# A nanobody against a putative nickel-responsive regulator

The target was a putative nickel-responsive regulator from Thermoplasmata, possibly a single domain of it.

Target sequence: MPSVVRFGVSLEPELLRRFDKIIRKRGYSNRSEAIRDLIRKALVEEEISQPEKKIVGVLSIVYDHDFSDITHKLLHIQHSQHSKVRSTMHIHLDEKNCLEVLVVEGKTSEIKSFADRIQSLKGVKYSKMSLFVPP

Starting nanobody, numbered sequentially like the target: QVQLVESGGGLVQAGGSLRLSCAASGFTFPIVLMAWYRQAPGKEREWVAAIGILLGTTRYADSVKGRFTISRDNAKNTVYLQMNSLKPEDTAVYYCNVARMPEIGILELYWGQGTQVTVSA

Computed backbone of the complex, before any changes:
């Protein structure tokens, strides 16, 4: 199979001129590159608009493990949400601080609930959530 | 600085109507999706409706189809939820949700503070 498929489009001349101007301003090398990105964005938009679409979240937290409750509470949250947790990584940064990386999959609202519960724990110093749409 | 401001909530009798608004400001990248969620006490936050910015596609939860209409005003970066034929089970805090896609396949999600909708029998 060829790696690409070609097709043509018909556009009003002024519409195409305006599109080409935007393409150059945004740094695209050519029309095909720009159109491909528009198509990909439209497809992702359609996917994330679906009520059952699951997304992937990577929650990174840095916490003080000297807070006696944090490890217990963290395990309880992960246990109650075990069907959403795909992977975890625990790293000792120093004698006091741990980095926990949690890979979770779920609906947007489920990911928010999970993150809010963990990020609100006493002892959490920093947190970051990265979100991805699975291909 | 991203800000989402919901308005239009209140108390209404069953069968009544309300129109919610969510104004979005402070975005440096195009929004790709605007949505409404709701959360009743003791329940998980649930999706209600969404509108795509590029294609304008609208989607609704089965529980609100035919009664709720989502629309947008791109000039004002505002999304609306027209809620008709309201039922007591529609009682919830309604949250605006905005999705940005800074790179293809990477999402940034923003949530509003919510507006209360109460439907009395």
């Amino acid at each position: 199979m060829p790696s690409v498929v070609r097709f043509g489009v018909s556009l009003e001349p002024e519409l195409l001129r305006r599109f080409d101007k935007i393409i150059r301003k945004r740094g695209y090398s050519n029309r095909s590159e720009a159109i491909r990105d528009l198509i990909r964005k439209a497809l992702v938009e359609e996917e994330i608009s679906q009520p059952e679409k699951k997304i992937v979240g990577v929650l990174s937290i840095v916490y003080d493990h000297d807070f006696s409750d944090i490890t217990h509470k963290l395990l309880h949250i992960q246990h109650s949400q075990h069907s959403k947790v795909r992977s975890t990584m625990h790293i000792h940064l120093d004698e006091k601080n741990c980095l926990e990386v949690l890979v979770v999959e779920g609906k947007t609202s489920e990911i928010k609930s999970f993150a809010d519960r963990i990020q609100s724990l006493k002892g959490v110093k920093y947190s970051k959530m990265s979100l991805f749409v699975p291909p | 600085q991203v800000q989402l401001v919901e308005s239009g909530g209140g108390l209404v009798q069953a069968g009544g109507s309300l129109r919610l608004s969510c104004a979005a400001s402070g975005f440096t990248f195009p929004i790709v999706l605007m949505a409404w969620y709701r959360q009743a006490p003791g329940k998980e936050r649930e999706w209600v409706a969404a509108i795509g910015i590029l294609l304008g596609t609208t989607r609704y939860a089965d529980s609100v189809k035919g009664r709720f209409t989502i629309s947008r005003d791109n000039a004002k970066n505002t999304v609306y939820l027209q809620m008709n034929s309201l039922k007591p089970e529609d009682t919830a805090v309604y949250y605006c949700n905005v999705a940005r896609m800074p790179e293809i396949g990477i999402l940034e999600l923003y949530w509003g503070q919510g507006t209360q909708v109460t439907v009395s029998a």

All structures and outcomes here are a structural model's predictions, plausible but untested by experiment.

## The margins of CDR3 and CDR2

The first mutant was Glu103Ala, at a position in the binder's CDR3 that had no lasting contact with the target. It scored about level with the starting design, which remained the baseline, meaning the best design so far. Alanine made no steady contact either, so the side chain here probably mattered little.

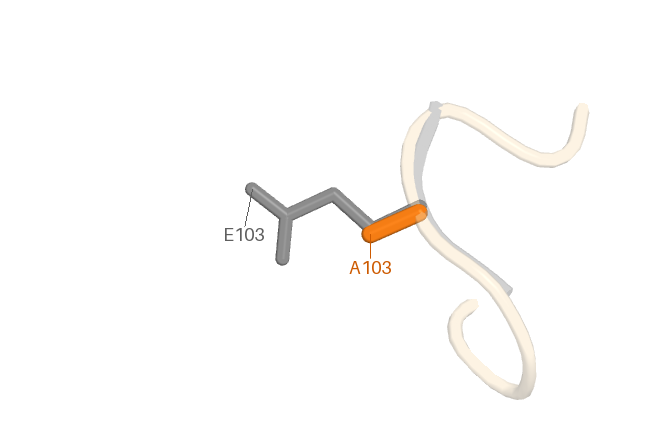
Glu103Ala, with no target residue near enough to draw; close-ups show the old side chain in gray, the new one in orange and target residues in blue. Dashes in these pictures mark polar contacts in a single prediction; the discussion ignores those that don't recur across predictions.

Gly56Arg replaced a CDR2 glycine that only grazed the target's Glu45. This mutant scored above the baseline and took its place. Arginine also just grazed Glu45, while the binder's Leu55 lost its packing against the target's Glu46, so the contacts did not explain the gain. A positive charge may have suited this acidic part of the target even from a distance.

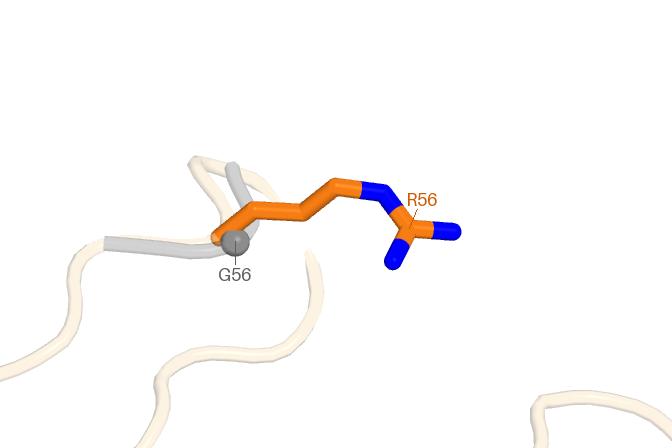
Gly56Arg, with no target residue close enough to be shown.

## Along the target's helix and beside its strand

Leu55Lys+Leu109Arg exchanged two binder leucines for charged residues. Leu55, in CDR2, had rested on the target's Ala42 and made a backbone hydrogen bond to Glu45. Leu109, in CDR3, had packed against the target's Thr108 and Leu131. The mutant scored far below the baseline, and the model could not place it reliably on the target. Either replacement might have spoiled a nonpolar contact, but the pair could not show which was responsible.

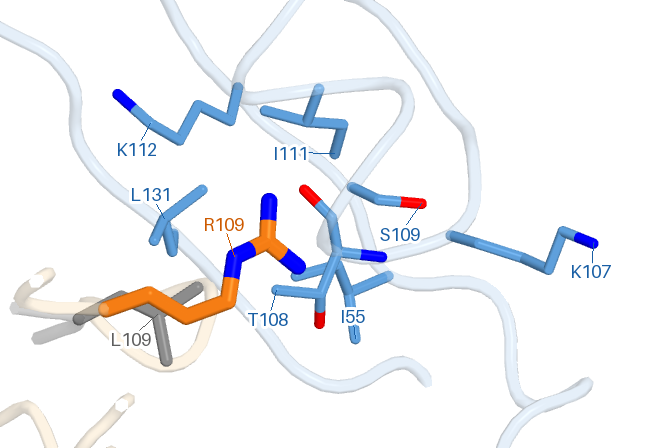
Leu109Arg laid onto the baseline's pose, near target residues including Ile55, Thr108, Lys112 and Leu131.

Arg59Tyr altered a well-connected CDR2 residue. The arginine had formed a salt bridge with the target's Glu46, hydrogen-bonded to Ser49, and packed against Ser49 and Gln50. The result fell far below the baseline, with no dependable docking. Tyrosine's long, rigid side chain may have been unable to fit while keeping hydrogen bonds to Glu46 and Ser49.

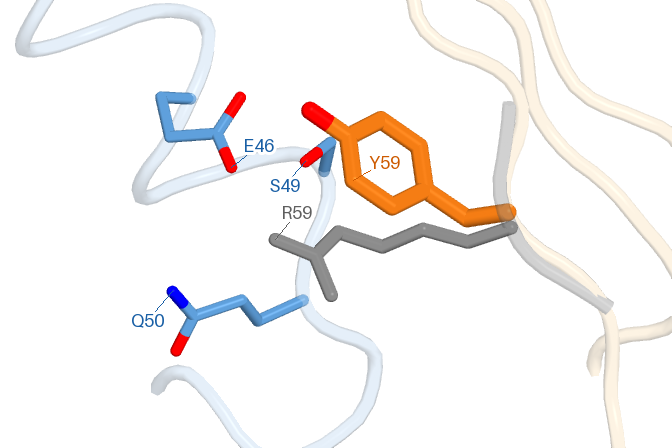
Arg59Tyr laid onto the baseline's pose, with the target's Glu46, Ser49 and Gln50.

Leu109Arg was then tried alone, again removing the leucine that lay against the target's Thr108 and Leu131. It scored far below the baseline and had no well-defined position on the target. This replacement was therefore enough to account for the earlier double mutant, leaving the effect of Leu55Lys unknown. A charged group is costly to bury against leucine, and the target's nearby Lys112 may also have repelled it.

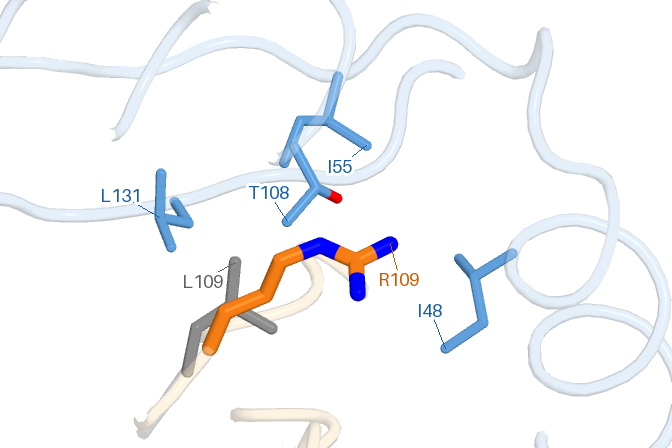
Leu109Arg laid onto the baseline's pose, with the target's Ile48, Ile55, Thr108 and Leu131.

Pro102Ser+Gly105Asp changed two CDR3 residues. Pro102 had brushed the target's Lys41, and Gly105 had shared a backbone-to-backbone hydrogen bond with the target's Val133. Together the replacements scored far below the baseline, and the predicted complex became uncertain. Losing proline could have loosened the loop, or aspartate could have been repelled by the target's acidic helix. Neither was tested alone.

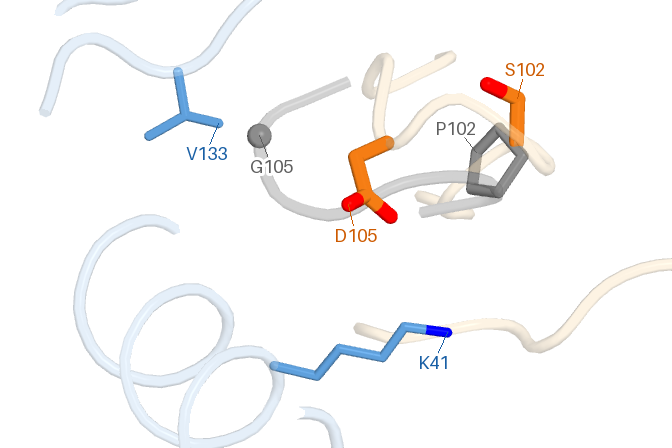
Pro102Ser+Gly105Asp laid onto the baseline's pose, with the target's Lys41 and Val133.

## CDR2 and the target's Glu46

Arg59His returned to the binder arginine that paired with the target's Glu46 and touched Ser49 and Gln50. The mutant scored about the same as the baseline and was not carried forward. Histidine hydrogen-bonded to both Glu46 and Ser49 and still packed on Ser49, although the salt bridge and the Gln50 contact were gone. In the binder's framework, Tyr37 gained packing against the target's Thr108, and Arg45 gained a backbone hydrogen bond to the target's Ser109. The salt bridge thus appeared dispensable, perhaps because hydrogen bonds to both partners survived.

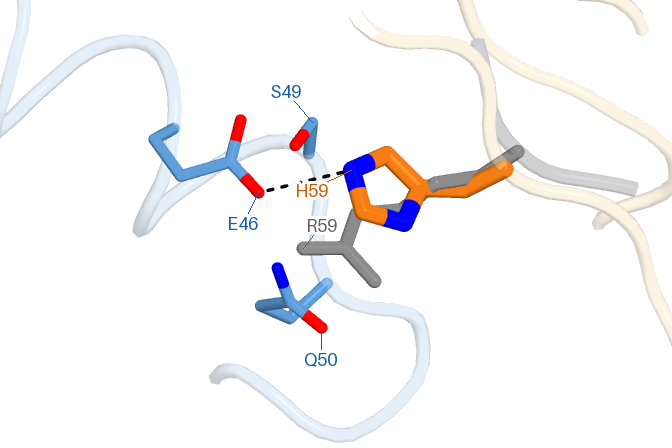
Arg59His beside the target's Glu46, Ser49 and Gln50.

Arg56Tyr+Arg59Ser removed both CDR2 arginines, the first only skimming the target's Glu45 and the second engaging Glu46, Ser49 and Gln50. This pair scored far below the baseline and gave no trustworthy arrangement. Serine was probably too short to span Glu46 and Ser49, and the loop lost positive charge next to an acidic surface. The share of each replacement could not be separated.

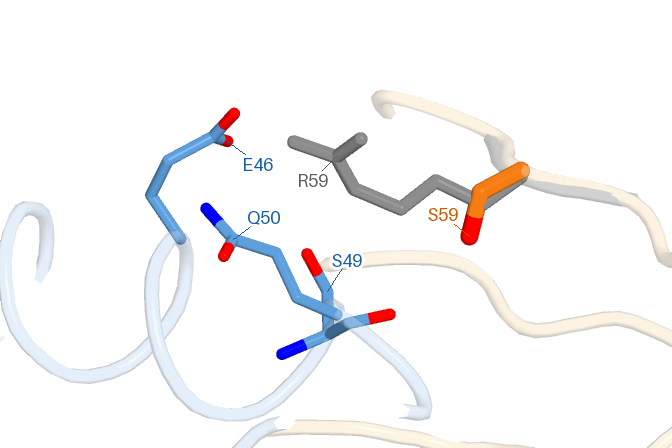
Arg59Ser laid onto the baseline's pose, with the target's Glu46, Ser49 and Gln50.

Gly52Arg+Met101Gln combined changes in two binder loops. Gly52, in CDR2, had made only glancing contact with the target's Glu45, while Met101, in CDR3, had packed against Lys41 and Val44. The mutant scored far below the baseline, and its placement was unreliable. Arginine may have been too large for the glycine's site, or the polar glutamine a poor partner for Val44.

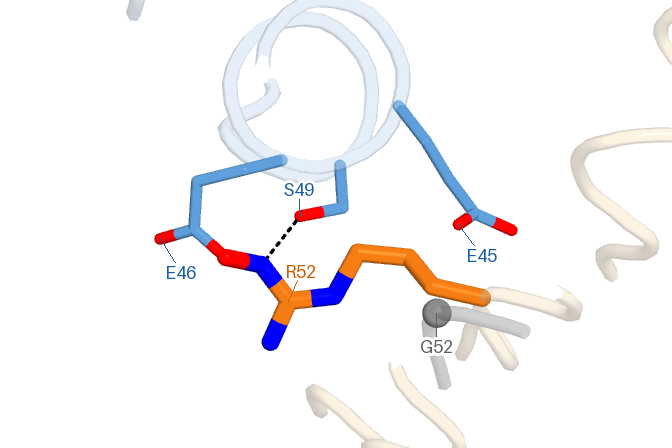
Gly52Arg with the target's Glu45, Glu46 and Ser49.

Gly52Asp put a smaller, acidic side chain on the same glycine at the edge of the target's Glu45. It too scored far below the baseline, without a settled position. Repulsion from the target's Glu45 and Glu46 was possible. However, a lack of room would fit both this mutant and the one carrying arginine.

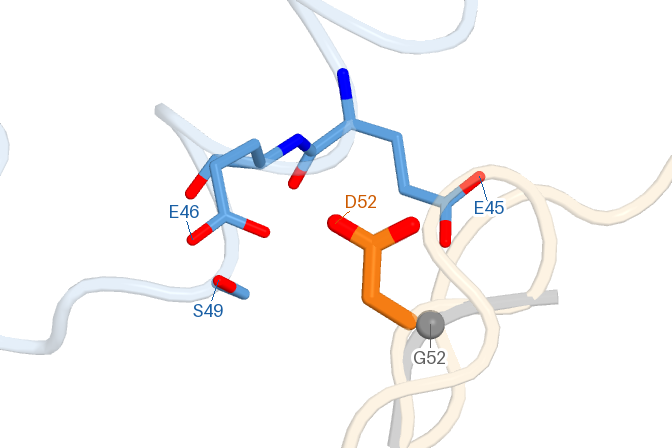
Gly52Asp laid onto the baseline's pose, with the target's Glu45, Glu46 and Ser49.

Leu55Pro+Leu109Tyr revisited the binder's two leucines: Leu55, which touched the target's Ala42 and bonded to Glu45 through its backbone, and Leu109, which lay on Thr108 and Leu131. The score was far below the baseline's, and no convincing complex emerged. Proline lacks a backbone NH to donate to a glutamate, and tyrosine may have been too bulky or polar at position 109. Either could have been enough.

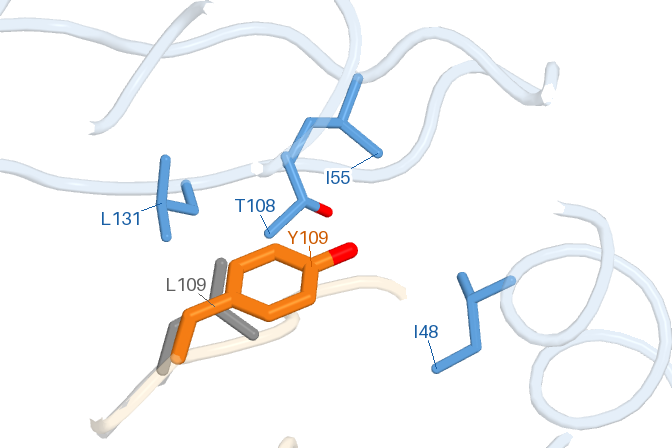
Leu109Tyr laid onto the baseline's pose, with the target's Ile48, Ile55, Thr108 and Leu131.

Leu55Ile swapped the binder leucine that contacted the target's Ala42 and Glu45 for its isomer. This mutant scored far below the baseline. Yet isoleucine kept both the packing on Ala42 and the backbone hydrogen bond to Glu45, so the contacts offered no explanation. Isoleucine branches closer to the backbone than leucine, which may have strained the loop.

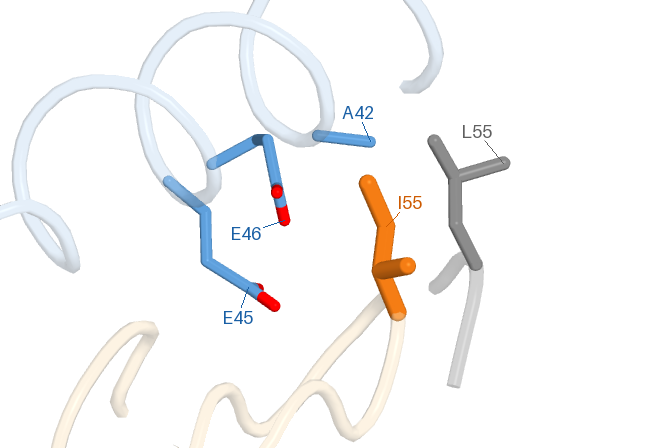
Leu55Ile beside the target's Ala42, Glu45 and Glu46.

## Around the target's Glu45

Leu54His+Arg100Ala paired a CDR2 replacement with one in CDR3. Leu54 had packed against the target's Lys41, Ala42 and Glu45 and made a backbone hydrogen bond to Glu45, whereas Arg100 had no persistent target contact. The mutant scored above the baseline, and both replacements were carried forward.

His54 gave up the packing on Lys41 and Ala42, but kept the packing and backbone bond with Glu45 and added a side-chain hydrogen bond to it. The binder's Val32 also came to rest against Glu45, while Ala100 made no steady contact. A polar ring partnering the glutamate was a plausible source of the gain, although removing Arg100 could have helped indirectly and neither change was isolated.

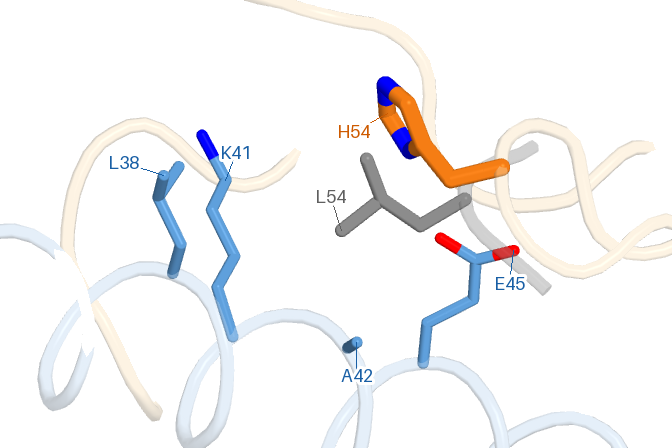
Leu54His with the target's Leu38, Lys41, Ala42 and Glu45.

Val32Pro changed the CDR1 valine that now lay against the target's Glu45. It scored far below the new baseline, and the model was unsure where it docked. Proline restricts the backbone and, directly after the binder's Ile31, may have distorted the stretch that held Leu33 against the target's Ile48 and Ser49.

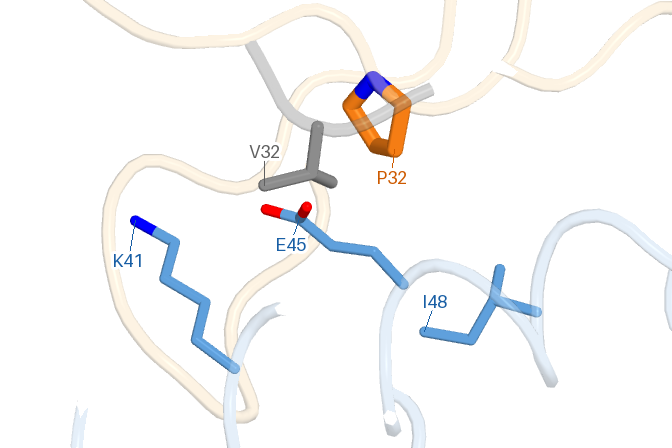
Val32Pro with the target's Lys41, Glu45 and Ile48.

His54Lys replaced the binder histidine that packed against the target's Glu45 and hydrogen-bonded to it through both backbone and side chain. The mutant scored far below the baseline and lacked a reliable binding geometry. A positive charge near a glutamate was evidently not enough. Leucine and histidine are both more compact than lysine, so shape may have counted for more than charge.

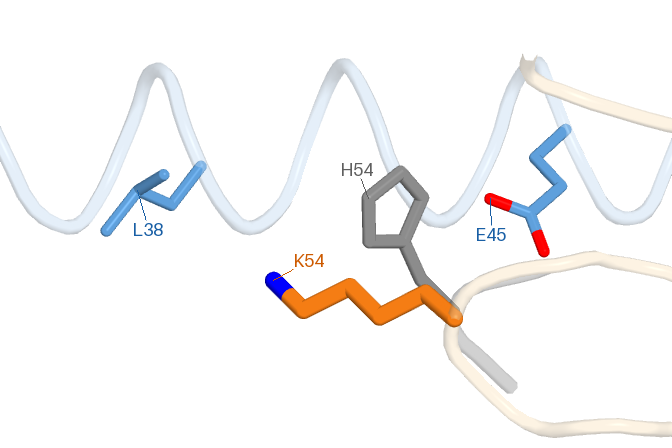
His54Lys laid onto the baseline's pose, with the target's Leu38 and Glu45.

## CDR3 on the target's strand, and the base of CDR2

Leu107Lys changed a CDR3 leucine that sat among the target's Ile48, Ile55 and Val133 and shared a backbone-to-backbone hydrogen bond with Leu131. It scored far below the baseline, with no credible placement. Lysine would have brought a charge into a hydrophobic pocket, probably disturbing the backbone pairing as well.

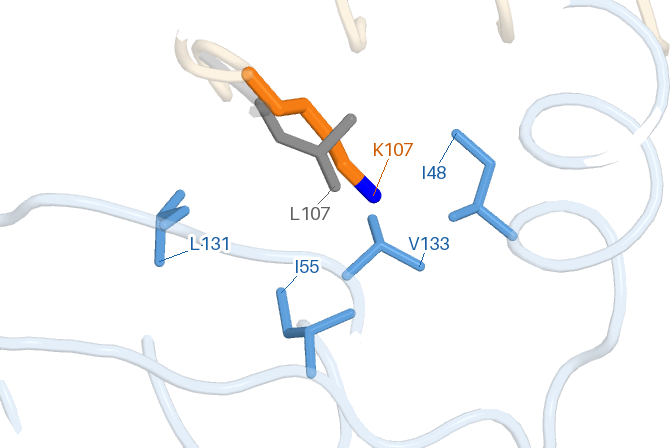
Leu107Lys laid onto the baseline's pose, with the target's Ile48, Ile55, Leu131 and Val133.

Gly52Ile tried a nonpolar side chain on the CDR2 glycine that lightly touched the target's Glu45. Once more the mutant scored far below the baseline and could not be positioned with confidence. Acidic and nonpolar residues had now each fared badly here, as had a basic one in a double mutant. This suggested that the site had no room for such side chains, or that the loop needed glycine's backbone freedom.

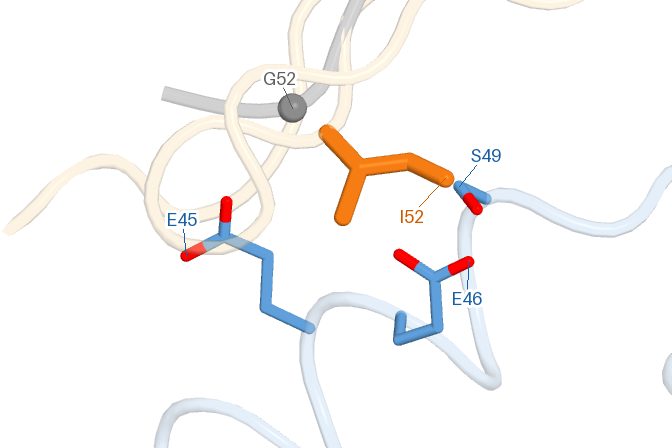
Gly52Ile laid onto the baseline's pose, with the target's Glu45, Glu46 and Ser49.

Gly105Arg added a long side chain to the CDR3 glycine whose backbone paired with the target's Val133. This mutant scored above the baseline and replaced it. Arginine preserved that pairing, packed against the target's Val44 and Val133, formed a salt bridge with Glu47, and hydrogen-bonded to the backbone of Val133 and Pro134. The binder's Ile104 gained contact with the target's Val44 and lost it with Asp37.

The new interactions apparently outweighed the closeness of the target's like-charged Lys53. Unlike Gly52, this glycine seemed to border usable space, and the neighbouring Glu47 could also explain why the mutant carrying aspartate here had fared poorly.

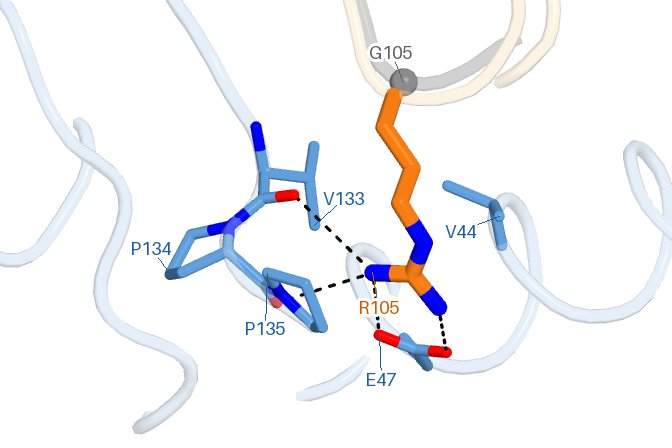
Gly105Arg with the target's Val44, Glu47, Val133, Pro134 and Pro135.

## The whole interface

The best design overall carried Leu54His+Gly56Arg+Arg100Ala+Gly105Arg. It scored far above the starting nanobody, and its interface was predicted with confidence.

Final sequence: QVQLVESGGGLVQAGGSLRLSCAASGFTFPIVLMAWYRQAPGKEREWVAAIGIHLRTTRYADSVKGRFTISRDNAKNTVYLQMNSLKPEDTAVYYCNVAAMPEIRILELYWGQGTQVTVSA

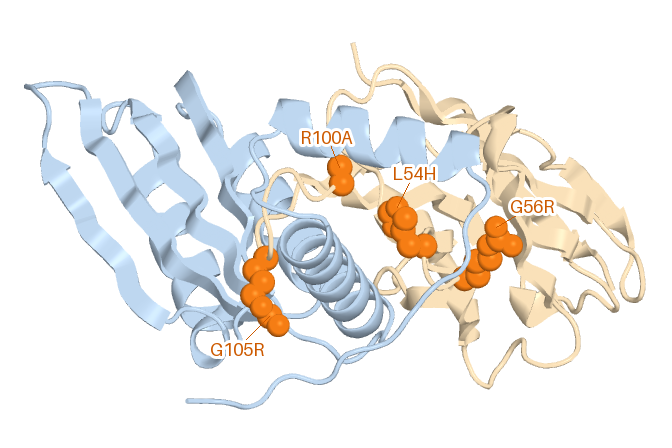
The final complex, with the target in pale blue, the binder in pale orange and the side chains that differ from the start as orange spheres.

## What this target wants from a binder

On the target's acidic helix, the predictions favored well-placed hydrogen bonds over charge alone. The target's Glu45 was held by the backbone of binder residues 53 to 55 and by the His54 side chain. The target's Glu46 was met by the binder's Thr57 and by position 59, where arginine or histidine could also reach Ser49. Arginine was preferred to glycine at binder position 56, for reasons that remained unclear.

Along the target's strand, the predictions favored backbone pairing from binder positions 105 and 107, supported by nonpolar side chains. The binder's Leu107 lay against the target's Ile48 and Val133, Leu109 against Thr108 and Leu131, and Ile106 against Phe132. Arginine at position 105 linked this region to the helix through the target's Val44 and Glu47.

The predictions argued against positive charges at binder positions 107 and 109, lysine at 54, tyrosine at 59 and proline at 32. They also favored leaving Gly52 and Leu55 alone, since every mutant that changed either one, even the conservative Leu55Ile, scored far below its baseline.